# Substitutions in a minibinder against an acyl carrier protein

Target, acyl carrier protein from Acidobacteriota: MLSMDQFKNIVADQLGIDPKRIQPDSHMMNDLGADSLAMVNIIAEVESQLDVEFDDLDFDEVQTVSDAYQKMIEEIS

Starting binder: SSESSEAKSFRRTLKKLFRRLREAVEENNPEKEKEVIRELKELVEKSGGTLKRFFKRLLKLAERSNRKDKERIIDFAEKKLERLQ

A model of the two together, with the target as the first chain:
Amino acid sequence: MLSMDQFKNIVADQLGIDPKRIQPDSHMMNDLGADSLAMVNIIAEVESQLDVEFDDLDFDEVQTVSDAYQKMIEEIS
Amino acid sequence: SSESSEAKSFRRTLKKLFRRLREAVEENNPEKEKEVIRELKELVEKSGGTLKRFFKRLLKLAERSNRKDKERIIDFAEKKLERLQ
Repeated sequence: MLSMDQFKNIVADQLGIDPKRIQPDSHMMNDLGADSLAMVNIIAEVESQLDVEFDDLDFDEVQTVSDAYQKMIEEIS
Repeated sequence: SSESSEAKSFRRTLKKLFRRLREAVEENNPEKEKEVIRELKELVEKSGGTLKRFFKRLLKLAERSNRKDKERIIDFAEKKLERLQ
């Protein structure tokens, strides 16, 4: 099970930023600087830590941290 | 060790194709880039699990990326493959 705090920590680690900067309404690209390659990396790290495989997950339409988190939760359920 | 001969061959072929992709990008040869990406996609589709999904996402990104971002993606893929050896 993936918590929002776990997700924030993964995002922070992959981007090299303080997790306290990350809020649910933070924009992945515009606020946190997460480009498309960083998004691929974040997905892979979640897969590794939770030992899951996402089938068709991508972040093409994701804007906020909350959007990304909800997409991941939907795929895990 | 415990890894199958097929898995080792798959990784070697992936490494070779990413090297060819780097060469095509450095030569500014878009026709070669498209050809190598096609070969990579075909190889990745024959695999399974986490490696398939990871490289499938990378290749999808590479197809729509400019040259500088393609180089970053190739570097990332090569580092991932070294980690897996």

All structures and outcomes described here were computed, not measured.

## T50Q/F76T

With T50Q/F76T, predicted binding improved greatly, and this variant became the working design. In binder helix 3, Thr50 had made no steady contact, whereas Gln50 packed against the target's Glu47 and hydrogen-bonded to the backbone of Glu47 and Val52. In helix 4, the smaller Thr76 kept phenylalanine's contact with target Leu37 but not with Asn41. The new hydrogen bonds plausibly helped, although neither substitution was tested alone.

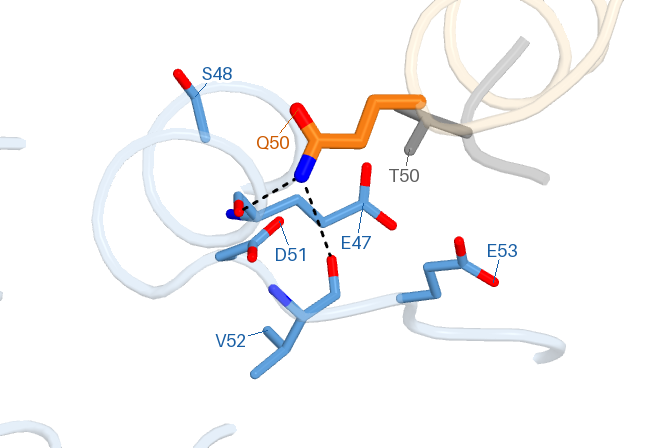
T50Q beside target Glu47 and Val52, with the old side chain gray, the new one orange and target residues blue. Only one of the repeated predictions is pictured each time, with dashes for its possible hydrogen bonds; a bond that most other predictions lack is treated as absent in the text.

## R53N

Scoring R53N suggested far better binding, and it was carried forward. Arg53, in binder helix 3, had packed against the target's Glu53 and formed a salt bridge with it. Asn53 instead hydrogen-bonded to target Glu47. A short, neutral amide apparently suited this spot better than a long cation, despite the acidic surroundings.

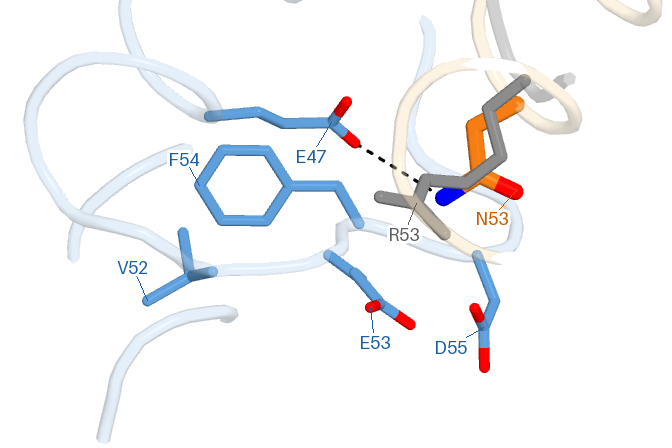
R53N near target Glu47 and Glu53.

## F54K/L61M

For the F54K/L61M variant, expected binding was far weaker than the working design's. In binder helix 3, Phe54 had covered the target's Val40 and Ala44, and Leu61 had rested on Ser36 and Leu37. The variant could not be placed reliably on the target, so its contacts were unknown. A charged lysine against a nonpolar patch was a plausible cause.

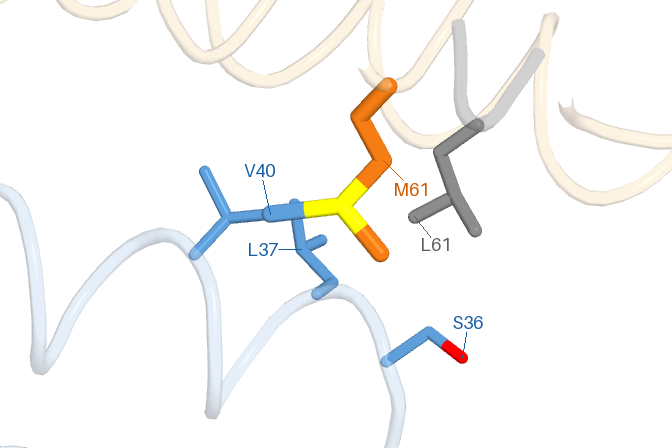
L61M near target Ser36, Leu37 and Val40.

## S47M/N66D/D69M

With S47M/N66D/D69M, the modelled association improved, and all three substitutions entered the working design. Binder loop positions 47 and 66 made no steady target contact before or after. In helix 4, Met69 reached the target's Leu37, where Asp69 had no lasting partner. This added hydrophobic packing may explain the gain, though indirect effects of the loop substitutions remained possible.

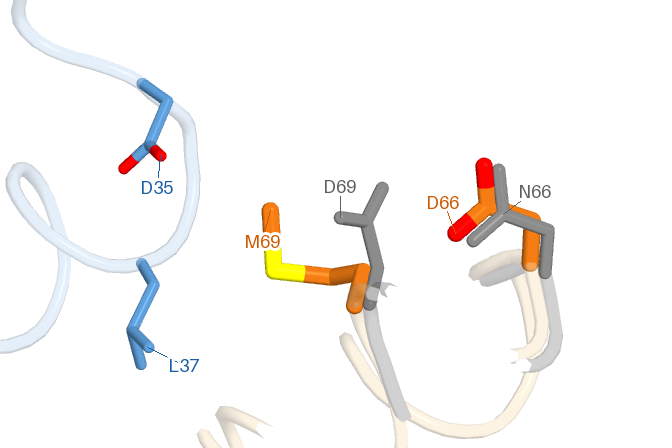
D69M and N66D, with target Asp35 and Leu37.

## F54L/L58Q

The binder bearing F54L/L58Q was predicted to engage the target far less tightly than the working design. Its Leu54 only grazed the target's Val40 and Ala44, which phenylalanine had covered, and Gln58 largely lost leucine's contact with Val40. One smaller and one more polar side chain probably left this hydrophobic patch poorly buried.

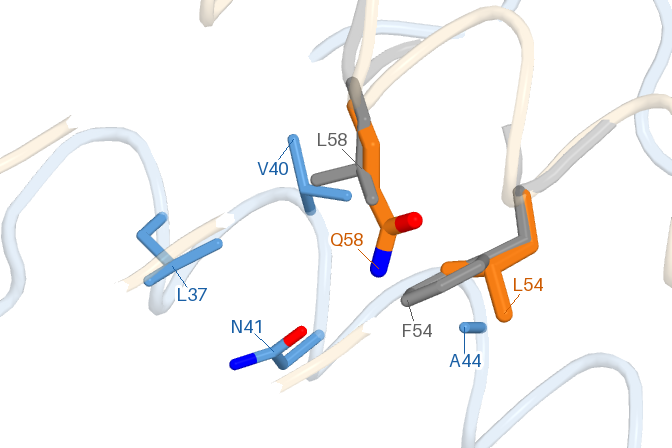
F54L and L58Q facing target Val40 and Ala44.

## L61F/R72M/I73T

Introducing L61F/R72M/I73T made predicted binding much weaker. The binder's Phe61 still packed on target Ser36 and Leu37. In helix 4, Met72 lost arginine's salt bridge to target Asp35 and most of its contact with Leu37, while position 73 remained marginal. Binder Met69 also left Leu37. Poorer packing around that leucine may have mattered, but no single substitution could be blamed.

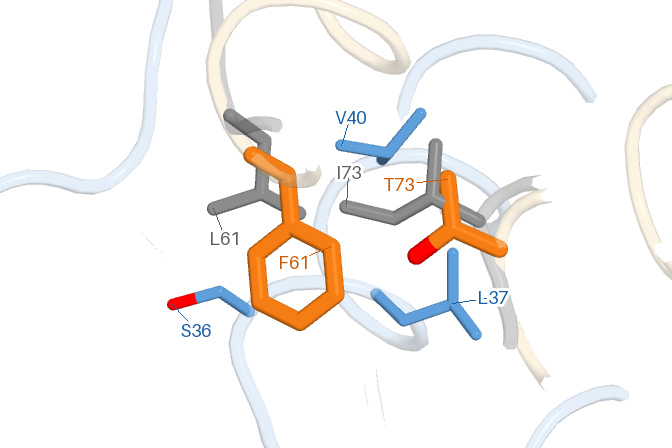
L61F and I73T near target Ser36, Leu37 and Val40.

## R57E/L61I

Scoring R57E/L61I suggested far poorer binding. Arg57, in binder helix 3, had packed on the target's Val40 and Ile43, formed a salt bridge with Glu47 and hydrogen-bonded to the backbone of target Phe54 and Leu57. Glu57 kept only the Val40 contact, and its charge was probably unwelcome on this acidic surface.

Binder Ile61 lost target Leu37, although Ile73 gained it. The links from binder Asn53 to target Glu47 and from binder Arg64 to target Asp60 also disappeared.

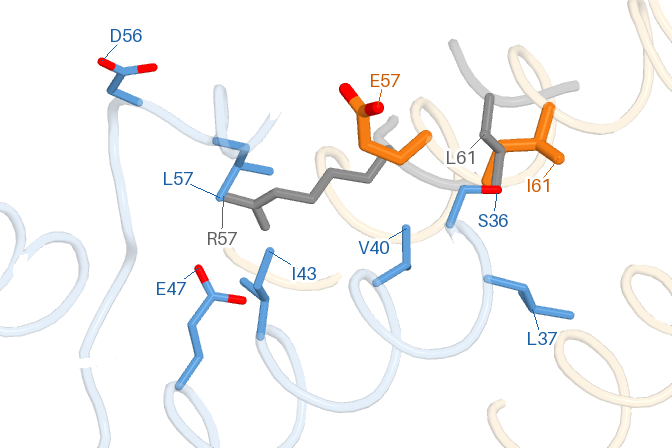
R57E and L61I, with target Ser36, Val40, Ile43 and Glu47.

## Q50P/N53R

For Q50P/N53R, expected binding fell far below the working design's. Proline, which has no hydrogen-bond donor, kept none of the contacts of binder Gln50. The restored Arg53 formed salt bridges with target Glu47 and Glu53, but binder Arg57 lost its bond to the target's Leu57 backbone, and Arg64 its salt bridge. As before, ion pairs at position 53 did not ensure a better prediction.

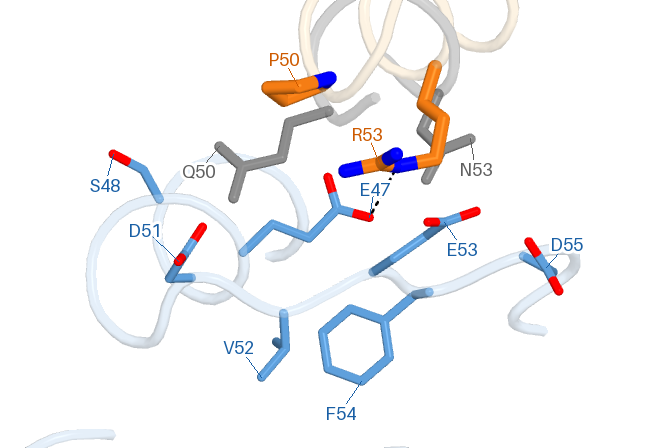
N53R and Q50P near target Glu47, Val52 and Glu53.

## Q50M/R72V

With Q50M/R72V, the modelled association deteriorated sharply. The binder's Met50 still packed on target Glu47 but could not reproduce the amide's bonds to the backbone. Val72 lost the salt bridge to target Asp35 and scarcely reached Leu37. Binder Leu58 and Met69 also lost their packing, and a new hydrogen bond from Asn53 to target Asp55 evidently did not compensate.

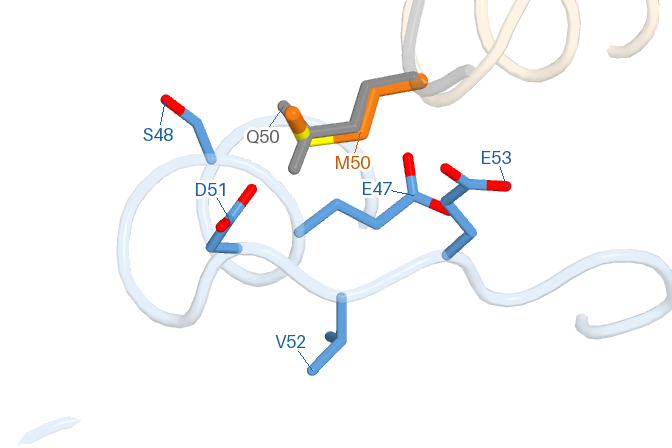
Q50M beside target Glu47 and Val52.

## G49D/R57N/M69F

The binder bearing G49D/R57N/M69F was predicted to engage the target far less tightly than the working design. In the loop before helix 3, Asp49 brought a negative charge close to target Glu53, which glycine had only brushed. Asn57 kept just the Val40 contact from arginine's network. These changes probably outweighed the added packing of binder Phe69 on target Asp35 and of Gln50 on Glu53.

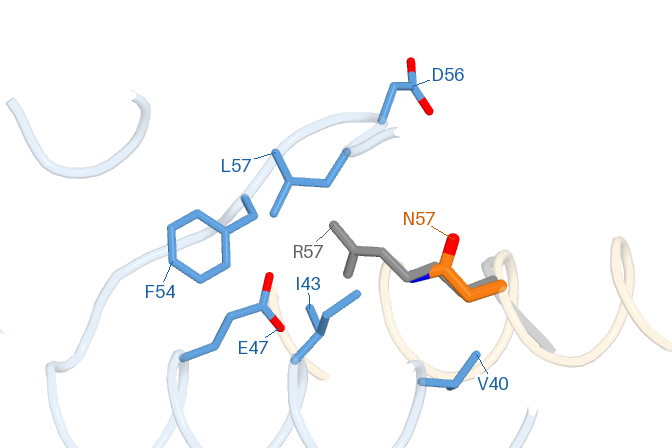
R57N near target Val40, Ile43 and Glu47.

## S9R/N53S

Introducing S9R/N53S weakened predicted binding. Position 9, in binder helix 1, had no steady target contact with either side chain, and Ser53 preserved asparagine's hydrogen bond to target Glu47. The contacts did not explain the decline.

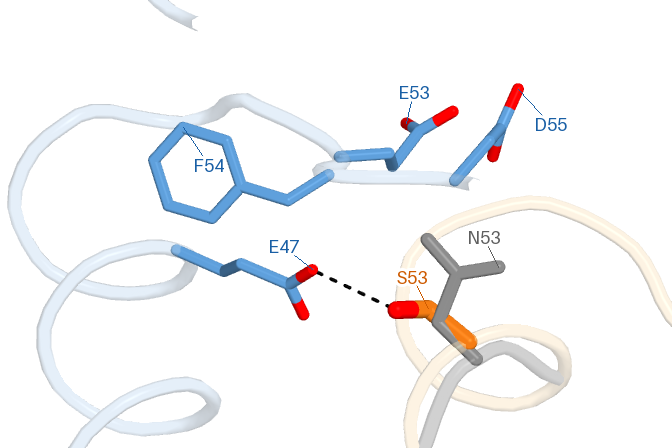
N53S beside target Glu47.

## N53D/K60H/R64Q

Scoring N53D/K60H/R64Q suggested poorer binding. In binder helix 3, Asp53 replaced a hydrogen bond with a negative charge near target Glu47 and Asp55. His60 lost lysine's faint contact with target Asp58, and Gln64 lost the salt bridge to Asp60. Binder Ile73 gained packing on target Leu37, but the shift toward negative charge probably suited this acidic protein poorly.

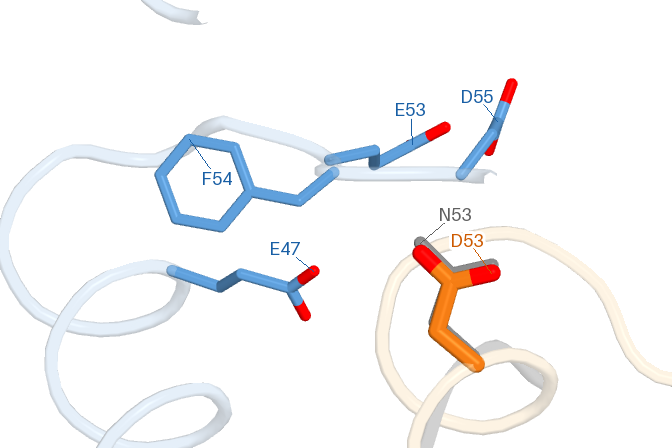
N53D between target Glu47 and Asp55.

## I73V

For the I73V variant, expected binding was on par with the working design's, which kept Ile73. Both side chains in binder helix 4 merely grazed target Leu37, so removing one carbon apparently cost little.

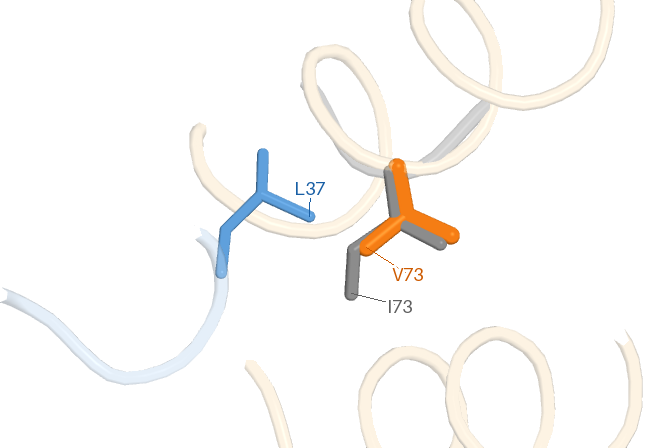
I73V near target Leu37.

## G49L

With G49L, the modelled association deteriorated greatly. The binder's Leu49 packed on target Glu53, and Gln50 gained hydrogen bonds to Asp51 and Glu53, but binder Asn53 lost its bond to target Glu47. A side chain here may have displaced the start of helix 3 or strained a loop that needed glycine's flexibility, either of which would also fit the Asp49 variant.

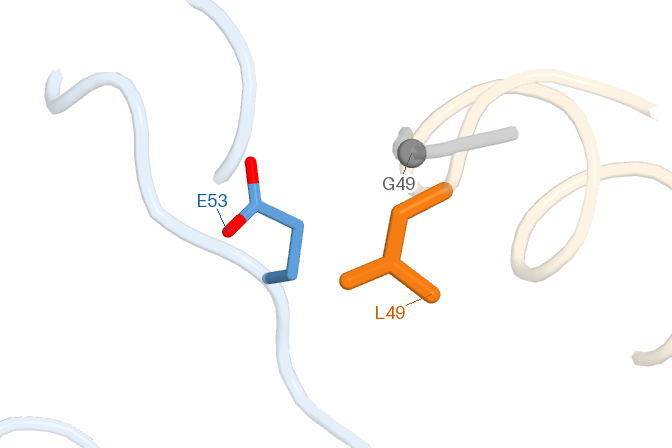
G49L beside target Glu53.

## L61M/M69Y/T76N

The binder bearing L61M/M69Y/T76N was predicted to engage the target far less tightly than the working design. Yet its Met61 extended its packing to target Val40, Tyr69 added hydrogen bonds to Asp35 and the Leu37 backbone, and Asn76 added one to Asn41. All three still packed on Leu37, so the contacts left the loss unexplained.

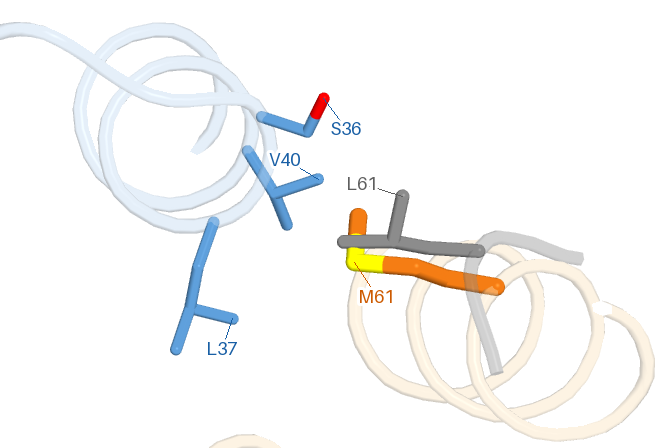
L61M facing target Ser36, Leu37 and Val40.

## F54W/R57H/R64E

Introducing F54W/R57H/R64E made predicted binding much weaker. The binder's Trp54 kept target Ala44 and hydrogen-bonded to Asn41 but left Val40. His57 retained Val40 and a hydrogen bond to Glu47, without arginine's Ile43 contact or backbone bonds. Glu64 lost the salt bridge to target Asp60. Binder Gln50 and Asn53 found new packing but lost their bonds to target Glu47, suggesting a disturbance along helix 3.

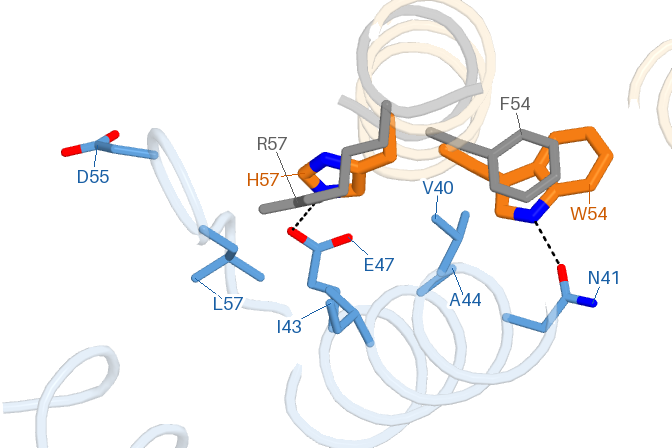
R57H and F54W near target Val40, Asn41, Ala44 and Glu47.

## R72N

Scoring R72N suggested essentially unchanged binding, and the working design kept Arg72. The binder's Asn72 lost the salt bridge to target Asp35 and most contact with Leu37, while neighboring Ile73 took up packing on that leucine. The salt bridge therefore seemed dispensable, and its loss alone was unlikely to explain the Met72 and Val72 variants.

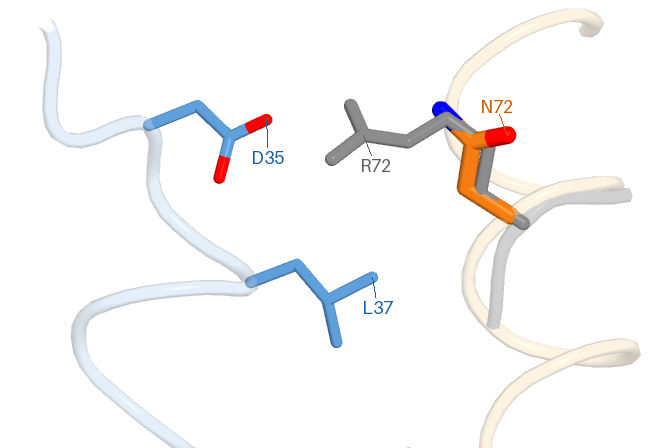
R72N near target Asp35 and Leu37.

## L58Q/I73A

For L58Q/I73A, expected binding was far weaker than the working design's, and no reliable binding arrangement emerged. Binder Leu58 had packed on target Val40, whereas Ile73 had been peripheral. Both variants containing Gln58 fared badly, suggesting a need for a nonpolar residue there, although Ala73 might also have loosened the binder's own fold.

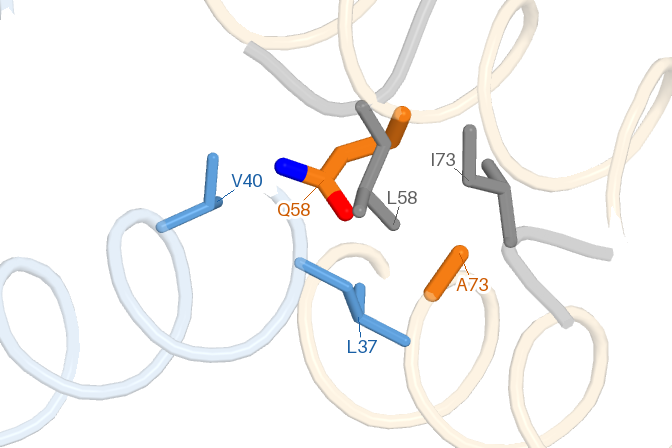
L58Q and I73A, with target Leu37 and Val40.

## R57K

With R57K, the modelled association deteriorated. The binder's Lys57 kept its packing on target Val40 and Ile43 and its bond to the Leu57 backbone, but lost the Glu47 salt bridge and the bond to the target's Phe54 backbone. Positive charge alone seemed insufficient, probably because arginine's broad guanidinium group can reach several acceptors at once.

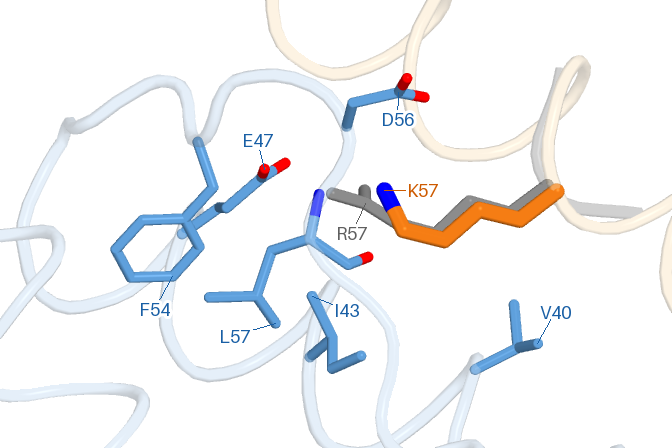
R57K near target Ile43, Glu47, Phe54 and Leu57.

## The resulting design

The best design combined S47M, T50Q, R53N, N66D, D69M and F76T. It ranked far above the starting binder and had a confidently predicted interface.

Final binder: SSESSEAKSFRRTLKKLFRRLREAVEENNPEKEKEVIRELKELVEKMGGQLKNFFKRLLKLAERSDRKMKERIIDTAEKKLERLQ

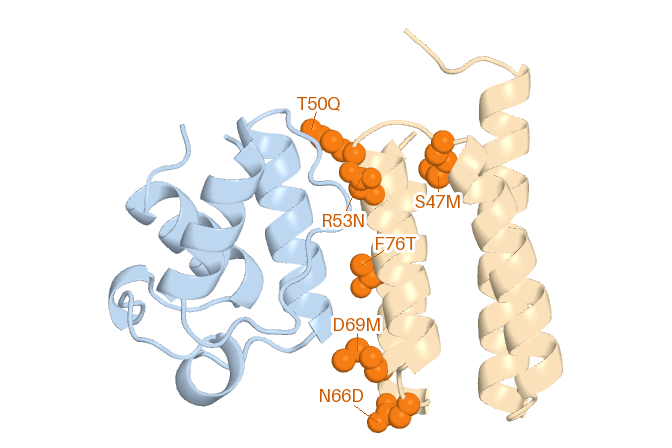
The final complex, with the target pale blue, the binder pale orange and side chains that differ from the start as orange spheres.

## What the predictions favored

The predictions favored nonpolar cover for the target's hydrophobic helical face. Binder Phe54 and Leu58 covered target Val40, with Phe54 also reaching Ala44, while Leu61, Met69 and Thr76 surrounded Leu37. Most evidence for these residues came from combined substitutions.

Around target Glu47, the preference was for well-placed hydrogen-bond donors: neutral amides at binder positions 50 and 53, and arginine at 57, where even lysine fell short. Binder Arg64 paired with target Asp60, though its value was never isolated. Positions 72 and 73 tolerated asparagine and valine, respectively.

The predictions argued against replacing the binder's Gly49, Phe54 or Arg57, making position 58 polar, or placing acidic side chains beside the target's carboxylates. Extra contacts alone did not reliably improve predicted binding.